# Designing a nanobody against a winged helix DNA-binding protein

An arginine stands out at this site on a winged helix DNA-binding protein from Actinomycetes, placing a positive charge beside a helical surface rich in leucine and methionine. Every structure and binding outcome here is a computer prediction, with nothing measured experimentally.

Target sequence: MDELDPLIHAQARLRIMSTLAAIDADSSMSFPRLQEMLDMTAGNLSTHLRKLEDGAYVLVTKTHRGRTPVTYLELTTVGRRAFEDYMTGLRAMLGSASGTGTS

Starting nanobody: EVQLVESGGGVVQPGGSLRLSCAASGFTVRNYFMSWVRQAPGKGPEWVSSIIGPAGYTLYADSVKGRFTISRDNSKNTLYLQMNSLRPEDTALYYCARDSFSGGGITFDVSSQGTLVTVSS

Structure prediction before any mutation:
């Protein structure tokens, strides 16, 4: 394990990935709910979700509730596995480095 | 100013329990990768536990899994470590730390001074 996944190892994206990983695998979360949980601006959240979507870690589903557009977010199968691998790598780094930073 | 101040250390008998607290100022603990680290006399630092993200995803070193519980209280901006079934080898200076997210690995940029936990009969 040389480095943590740079798509996940960022403050905003780790917060997004860990929040989505905590919900059931066949469930999704609305954009407003995710925004509320993360306490992020809509623009900042959108920017990071686009990066995760481009990397195939997050599925974005745009639909409607009546005439109101609504966006739902969930981890893809690839994203969930990548998060699990990230957590495994993280534990290995923490166990080896004893909390000391590496470059 | 970003600061971490820990408390709750002391002397306890084997099998006993302690709860450590780590109060943060200048940032919101819920938004960061937060860790407890310990350092036994004459040894290097040893990672103990971490809590990650708003949902509170937790990690534990094998040596403490099942005995220690990391948690936080977002209304008090405080990180906790509940330590049960304490053993003499848990004797160490315990401090909390925040990851900087710099580089490709783990780099703690803020840490507390540490609180001593002594487990002895």
């Amino acid at each position: 394990m040389d480095e943590l996944d740079p798509l996940i190892h960022a403050q905003a994206r780790l917060r997004i990935m860990s929040t989505l990983a905590a919900i059931d695998a066949d469930s999704s979360m609305s954009f407003p709910r995710l925004q509320e949980m993360l306490d992020m601006t809509a623009g900042n959240l959108s920017t990071h979700l686009r990066k995760l979507e481009d990397g195939a870690y997050v599925l974005v589903t745009k639909t409607h509730r009546g005439r109101t557009p609504v966006t739902y977010l969930e981890l893809t199968t690839v994203g969930r596995r990548a998060f699990e691998d990230y957590m495994t790598g993280l534990r290995a780094m923490l166990g080896s480095a004893s909390g000391t930073g590496t470059s | 100013e970003v600061q971490l101040v820990e408390s709750g250390g002391g002397v306890v008998q084997p099998g006993g329990s302690l709860r450590l607290s780590c109060a943060a100022s200048g940032f919101t603990v819920r938004n960061y990768f937060m860790s407890w680290v310990r350092q036994a006399p004459g040894k290097g630092p040893e990672w103990v536990s971490s809590i990650i993200g708003p949902a509170g995803y937790t990690l534990y070193a094998d040596s403490v899994k099942g005995r220690f519980t990391i948690s936080r209280d977002n209304s008090k901006n405080t990180l906790y470590l509940q330590m049960n079934s304490l053993r003499p080898e848990d004797t160490a200076l315990y401090y909390c730390a925040r990851d900087s997210f710099s580089g490709g690995g783990i780099t703690f940029d803020v840490s507390s001074q540490g609180t001593l936990v002594t487990v002895s009969s």

Residues are numbered sequentially along each chain, without an antibody numbering scheme. Mutations are always in the nanobody, and each variant is compared with the template, the best design so far.

1. Q: What comes of N to D at position 31, P to V at 54, I to V at 106 and T to Y at 107? N31 hydrogen-bonds to target Q11 and R15, P54 touches target R15 and L38, I106 meets target L90 and L94, and T107 has no steady partner. A: The set is expected to help and becomes the template. D31 forms a salt bridge with R15, V54 keeps the proline's partners, V106 retains L94, and Y107 stays free. Nanobody I52 also gains target L90. Charge pairing or adjusted packing may contribute, but no mutation is isolated.

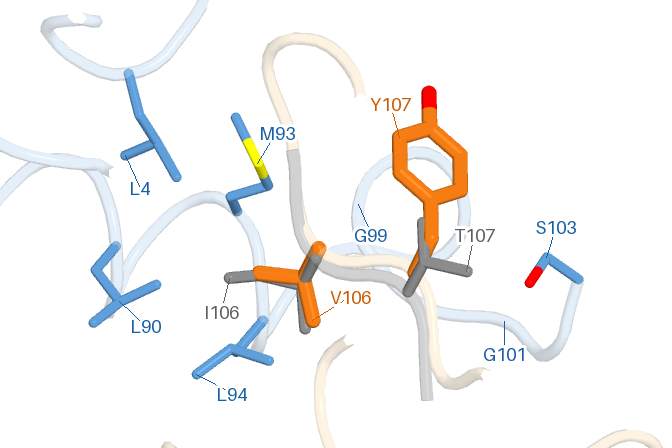
I to V at position 106 and T to Y at 107 near target L90, M93 and L94, with old side chains gray, new ones orange and target residues blue. These views use one predicted model apiece and draw its polar contacts as dashes; only those that persist from model to model count as bonds in the text.

2. Q: Nanobody S50 just grazes target L94. How does S to E at position 50 fare? A: It is expected to hurt badly. No reliable binding arrangement emerges, plausibly because a longer, charged side chain is costly to bury beside leucine.

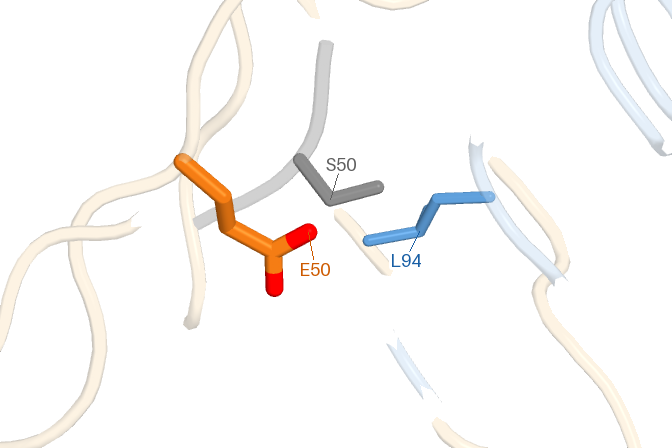
S to E at position 50, beside target L94.

3. Q: What about R to W at position 30 with V to N at 106? R30 brushes target R15 and M37, while V106 rests against target L94. A: This pair is expected to hurt greatly, and the nanobody's placement becomes uncertain. Polar asparagine may suit the leucine poorly, though the bulky tryptophan could also be responsible.

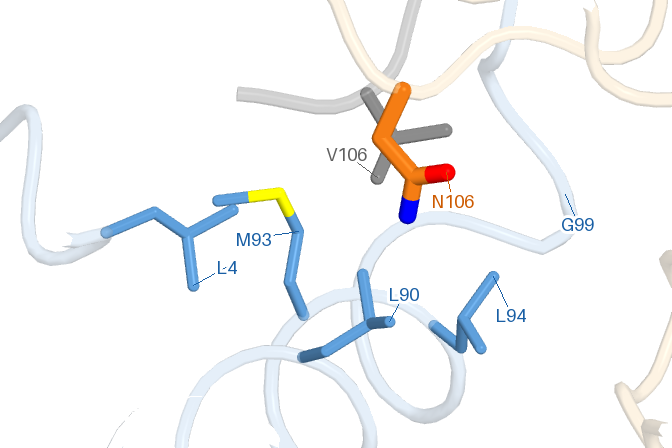
V to N at position 106, with target L90, M93 and L94.

4. Q: Nanobody I52 nestles among target L14, M87 and L90, and Y107 has no stable contact. What follows from I to W at position 52 and Y to S at 107? A: The mutations are expected to hurt severely. W52 keeps the same neighbors, and nanobody V54 and D99 gain contacts, but Y57 loses target S18 and F83, and D31 loses its backbone bond to target Q11. The large ring may push nearby loops out of place.

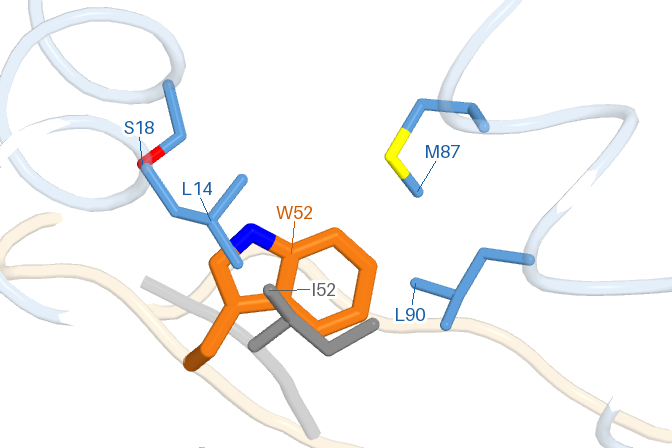
I to W at position 52, among target L14, M87 and L90.

5. Q: Nanobody Y57 lies against target S18, F83 and M87. What does Y to P at position 57 do? A: Little change is expected, and the template stays. Proline retains only S18, and the contacts do not explain why losing the others costs so little.

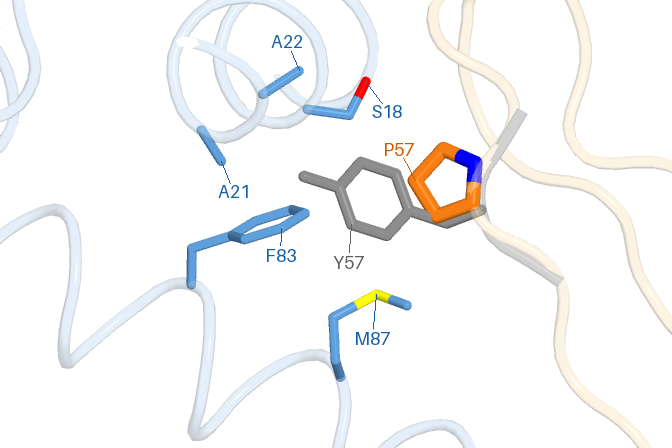
Y to P at position 57, with target S18, F83 and M87.

6. Q: What is the effect of Y to R at position 107, where the tyrosine lacks a consistent partner? A: Predicted binding is about the same, so tyrosine remains. The arginine only skims target G101, suggesting a position at the margin of the interface.

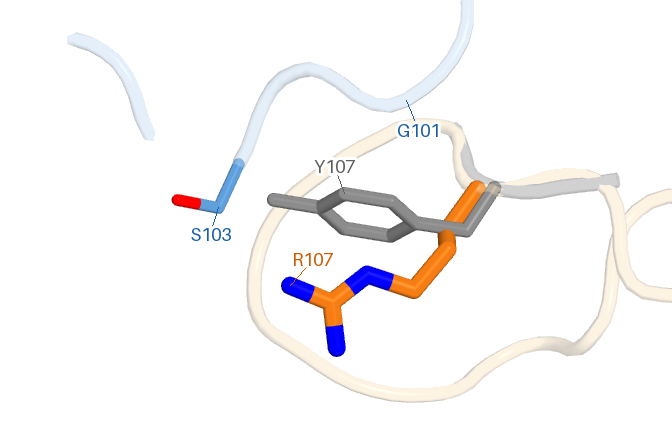
Y to R at position 107, near target G101 and S103.

7. Q: How do R to T at position 30 and Y to F at 57 fare together? R30 lightly touches target R15 and M37, and Y57 covers target S18, F83 and M87. A: They are expected to help, and both enter the template. T30 hydrogen-bonds through its backbone to R15, while F57 adds target A21 and A22 to the ring's contacts. Removing a positive charge near R15 or offering the alanines a less polar ring could each account for the gain.

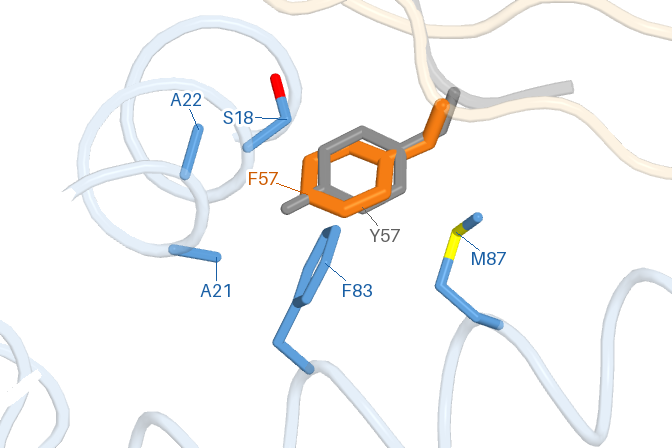
Y to F at position 57, with target S18, A21, A22, F83 and M87.

8. Q: Nanobody F101 contacts target H9, A10, Q11 and L14, and G104 shares a backbone hydrogen bond with target L4. What happens with F to S at position 101 and G to Y at 104? A: The variant is expected to hurt. S101 holds only Q11, adding a backbone bond there, and nanobody T30 loses its bond to target R15. Y104 keeps the L4 bond and reaches target E3 and P6, perhaps too little to replace the phenylalanine's packing.

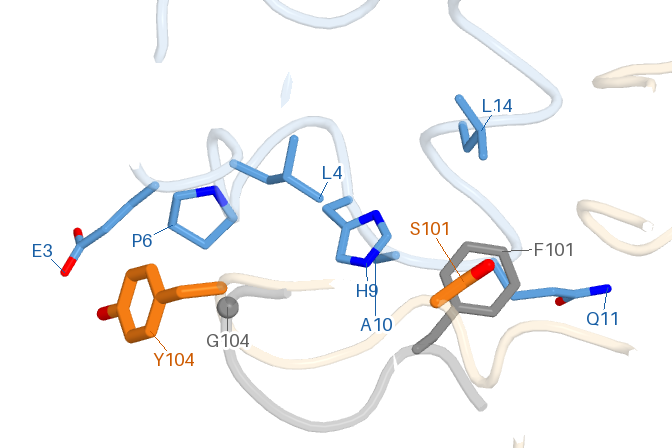
F to S at position 101 and G to Y at 104, with target E3, L4, H9, Q11 and L14.

9. Q: Nanobody D31 has a backbone bond to target Q11 and a salt bridge with target R15. What does D to N at position 31 change? A: The expected effect is negligible, and aspartate stays. N31 keeps the Q11 bond and lies against R15, hydrogen-bonding to it. A neutral partner apparently serves this arginine about as well as a charged one.

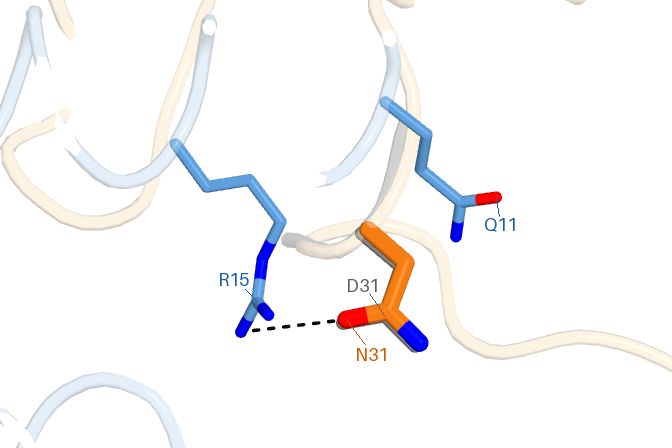
D to N at position 31, beside target Q11 and R15.

10. Q: What results from F to S at both positions 101 and 108? F101 sits against target H9, A10, Q11 and L14, and F108 against target T100. A: Together they are expected to hurt greatly, leaving no trustworthy model of the complex. Losing both rings may remove hydrophobic contact and support for the loop itself.

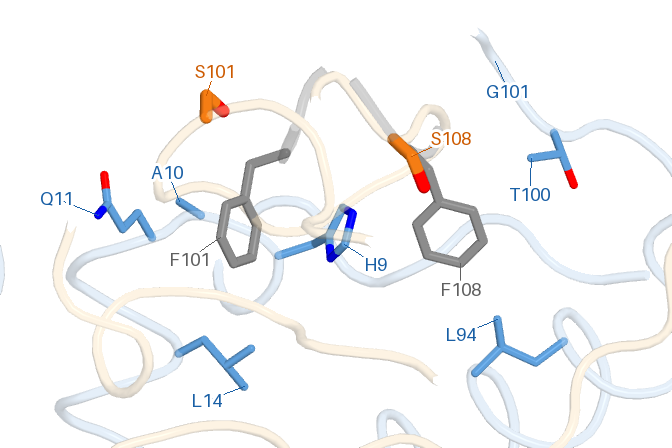
F to S at positions 101 and 108, laid onto the template's pose near target H9, Q11, L14 and T100.

11. Q: How does a variant fare with Y to L at position 32, F to H at 101, G to M at 105 and D to A at 109? Y32 touches target Q11, F101 meets target H9, A10, Q11 and L14, the G105 backbone bonds to H9, and D109 has no regular partner. A: It is expected to hurt badly, and its contacts cannot be assigned reliably. A more polar ring or the loss of glycine's flexibility might disturb the loop, but the causes cannot be separated.

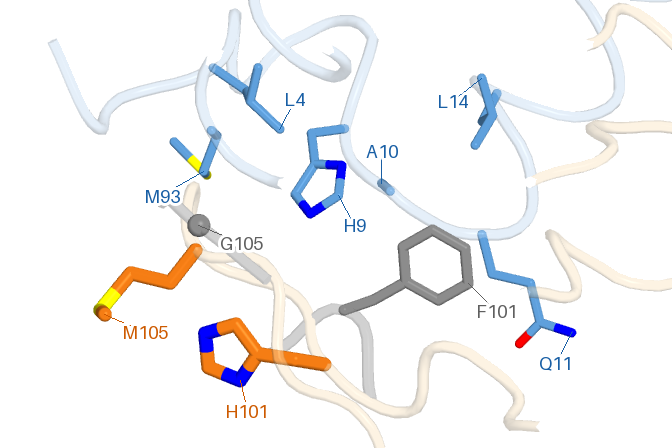
F to H at position 101 and G to M at 105, with target L4, H9, Q11 and L14.

12. Q: Nanobody F33 touches target L90 and L94, and L59 touches target M87, L90 and R91. What about F to Y at position 33 with L to T at 59? A: These mutations are expected to hurt severely, with no dependable placement on the target. Each brings a hydroxyl toward a largely hydrophobic helix face, where it may shed water without finding a partner.

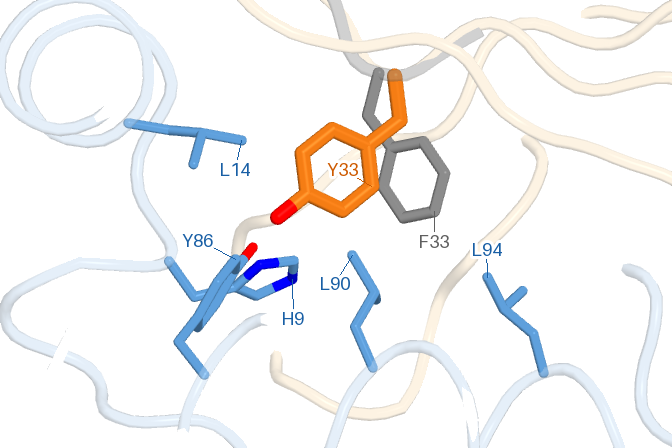
F to Y at position 33, laid onto the template's pose near target L14, L90 and L94.

13. Q: What comes of D to E at position 31, V to Y at 54, F to L at 101 and G to L at 103? On the target, Q11 and R15 engage position 31, L38 meets 54, H9, A10, Q11 and L14 surround 101, and H9 grazes 103. A: The combination is expected to hurt. E31 bonds to Q11 and touches R15 without the salt bridge, Y54 shifts to target M37, L101 keeps only Q11, and L103 still grazes H9. Nanobody T30 loses its R15 bond. Reduced packing at 101 is one plausible cause.

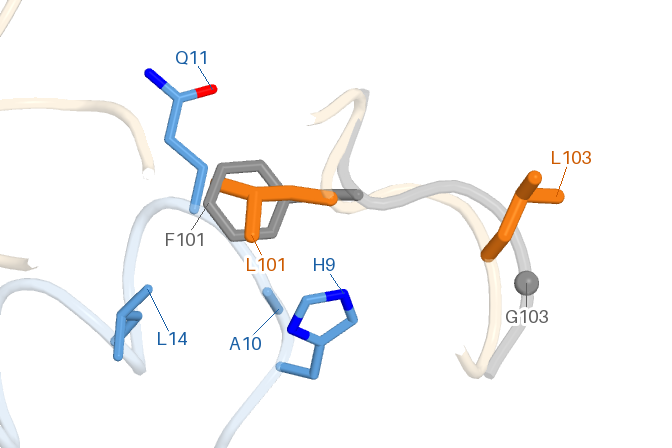
F to L at position 101 and G to L at 103, with target H9, A10, Q11 and L14.

14. Q: Nanobody S50 brushes target L94, and D109 makes no lasting contact. What do S to W at position 50 and D to Q at 109 bring? A: They are expected to hurt greatly. W50 reaches target L90, M93 and L94, Q109 skims target S103, and nanobody E46 and W47 gain contacts with target G95. However, nanobody F33 loses L94, I52 loses L90, and Y60 loses its bond to target R91. Tryptophan may win its contacts by displacing its neighbors.

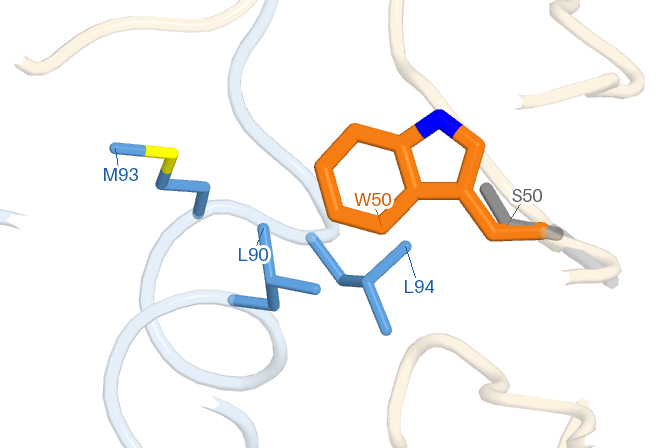
S to W at position 50, with target L90, M93 and L94.

15. Q: What follows from L to T at position 59 and D to R at 109? L59 leans on target M87, L90 and R91, while D109 has no fixed partner. A: The pair is expected to hurt badly, and the binding geometry is unresolved. Both variants containing T59 fare this way, which suggests a need for leucine's hydrophobic reach, although each carries another mutation.

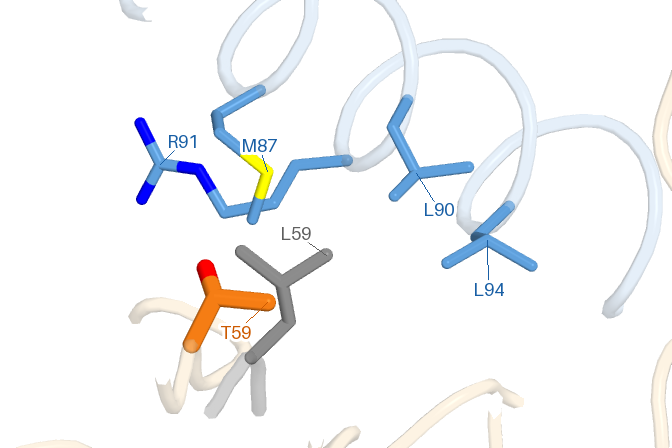
L to T at position 59, with target M87, L90 and R91.

16. Q: Nanobody D31 engages target Q11 and R15, and in this template Y107 touches target G101. How do D to Y at position 31 and Y to Q at 107 fare? A: They are expected to make little difference and are not kept. Y31 lies against Q11 and R15 and hydrogen-bonds to target D39, while Q107 is free. Nanobody Y32 gains a bond to Q11 as T30 loses its bond to R15, so gains may offset losses.

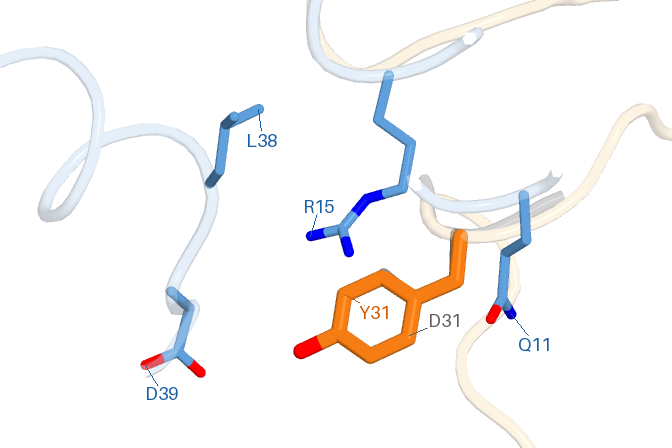
D to Y at position 31, with target Q11, R15 and D39.

17. Q: Nanobody F33 rests on target L90 and L94. What does F to I at position 33 do? A: This mutation is expected to help and joins the template. I33 keeps L90 and trades L94 for target L14, while nanobody Y32 loses target Q11 and I52 loses target M87. The smaller, branched side chain probably fits better between the leucines.

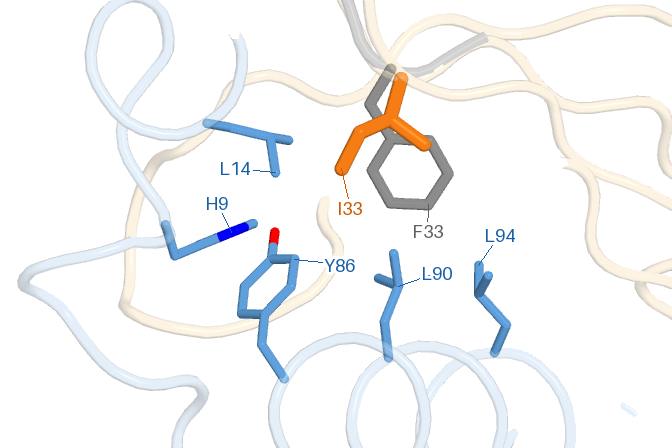
F to I at position 33, with target L14, L90 and L94.

18. Q: What happens with T to S at position 30, D to N at 31, F to Y at 57 and F to L at 101? T30 grazes target R15, D31 bonds to target Q11 and R15, F57 spans target S18, A21, A22, F83 and M87, and F101 meets target H9, A10, Q11 and L14. A: The set is expected to hurt. S30 and N31 keep the same neighbors without the salt bridge, Y57 adds bonds to the A21 and A22 backbone, and nanobody V54 gains target L38. L101 again holds only Q11, a loss that may outweigh those additions.

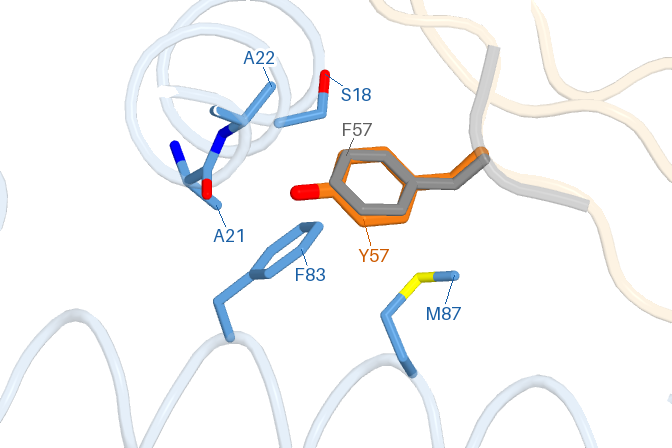
F to Y at position 57, with target S18, A21, A22, F83 and M87.

19. Q: What results from T to R at position 30, I to F at 33, V to P at 54 and F to Y at 57? T30 brushes target R15, I33 meets target L14 and L90, V54 skims target R15, S18, T19, M37 and L38, and F57 covers target S18, A21, A22, F83 and M87. A: The variant is expected to hurt severely. R30 bonds to the M37 backbone but brings its charge near R15, F33 trades L14 for target L94, P54 presses against R15, M37 and L38, and Y57 keeps only F83 and M87. Nanobody W47 loses packing with target G95, and L59 with target R91. Repulsion and poorer fit may both contribute.

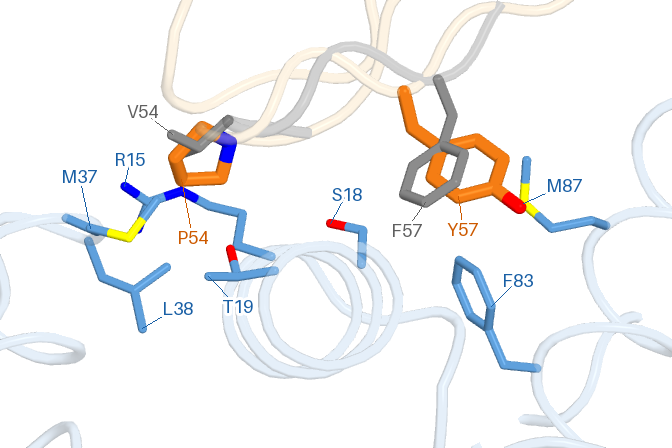
F to Y at position 57 and V to P at 54, with target R15, M37, L38, F83 and M87.

The best design is variant 17, predicted to bind far better than the start. It carries R to T at position 30, N to D at 31, F to I at 33, P to V at 54, Y to F at 57, I to V at 106 and T to Y at 107.

Final nanobody: EVQLVESGGGVVQPGGSLRLSCAASGFTVTDYIMSWVRQAPGKGPEWVSSIIGVAGFTLYADSVKGRFTISRDNSKNTLYLQMNSLRPEDTALYYCARDSFSGGGVYFDVSSQGTLVTVSS

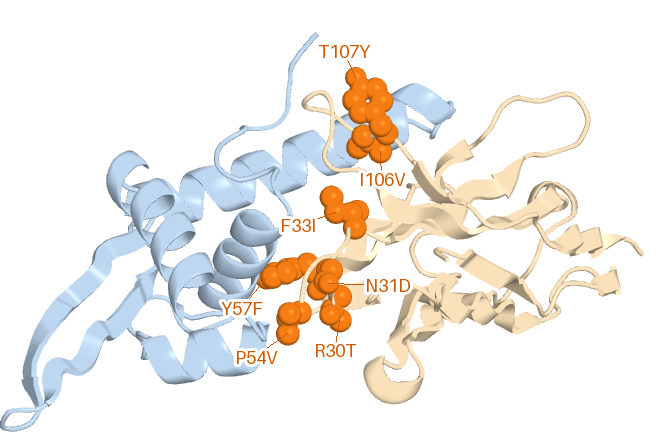
The whole final complex, with the target pale blue, the nanobody pale orange and side chains that differ from the start as orange spheres.

The predictions favor medium-sized hydrophobic side chains against target L14, M87, L90 and L94, supplied by nanobody I33, I52, L59 and V106, with W47 alongside. Only I33 has its benefit shown by a single mutation. They also favor phenylalanine at 101, against target H9, A10, Q11 and L14: every variant replacing it is expected to hurt, though none changes it alone. Nanobody F57 suits the patch around target A21 and F83, but its gain comes together with T30.

Around this core, the modelled interface uses backbone bonds from nanobody G104 and G105 to target L4 and H9, and a salt bridge from nanobody D62 to target R91. Target R15 accepts aspartate, asparagine or tyrosine at position 31, and position 107 appears tolerant. The predictions argue against glutamate at 50 and, less directly, against tryptophan at 50 or 52, polar replacements at 33, 59 or 106, and a positive charge at 30.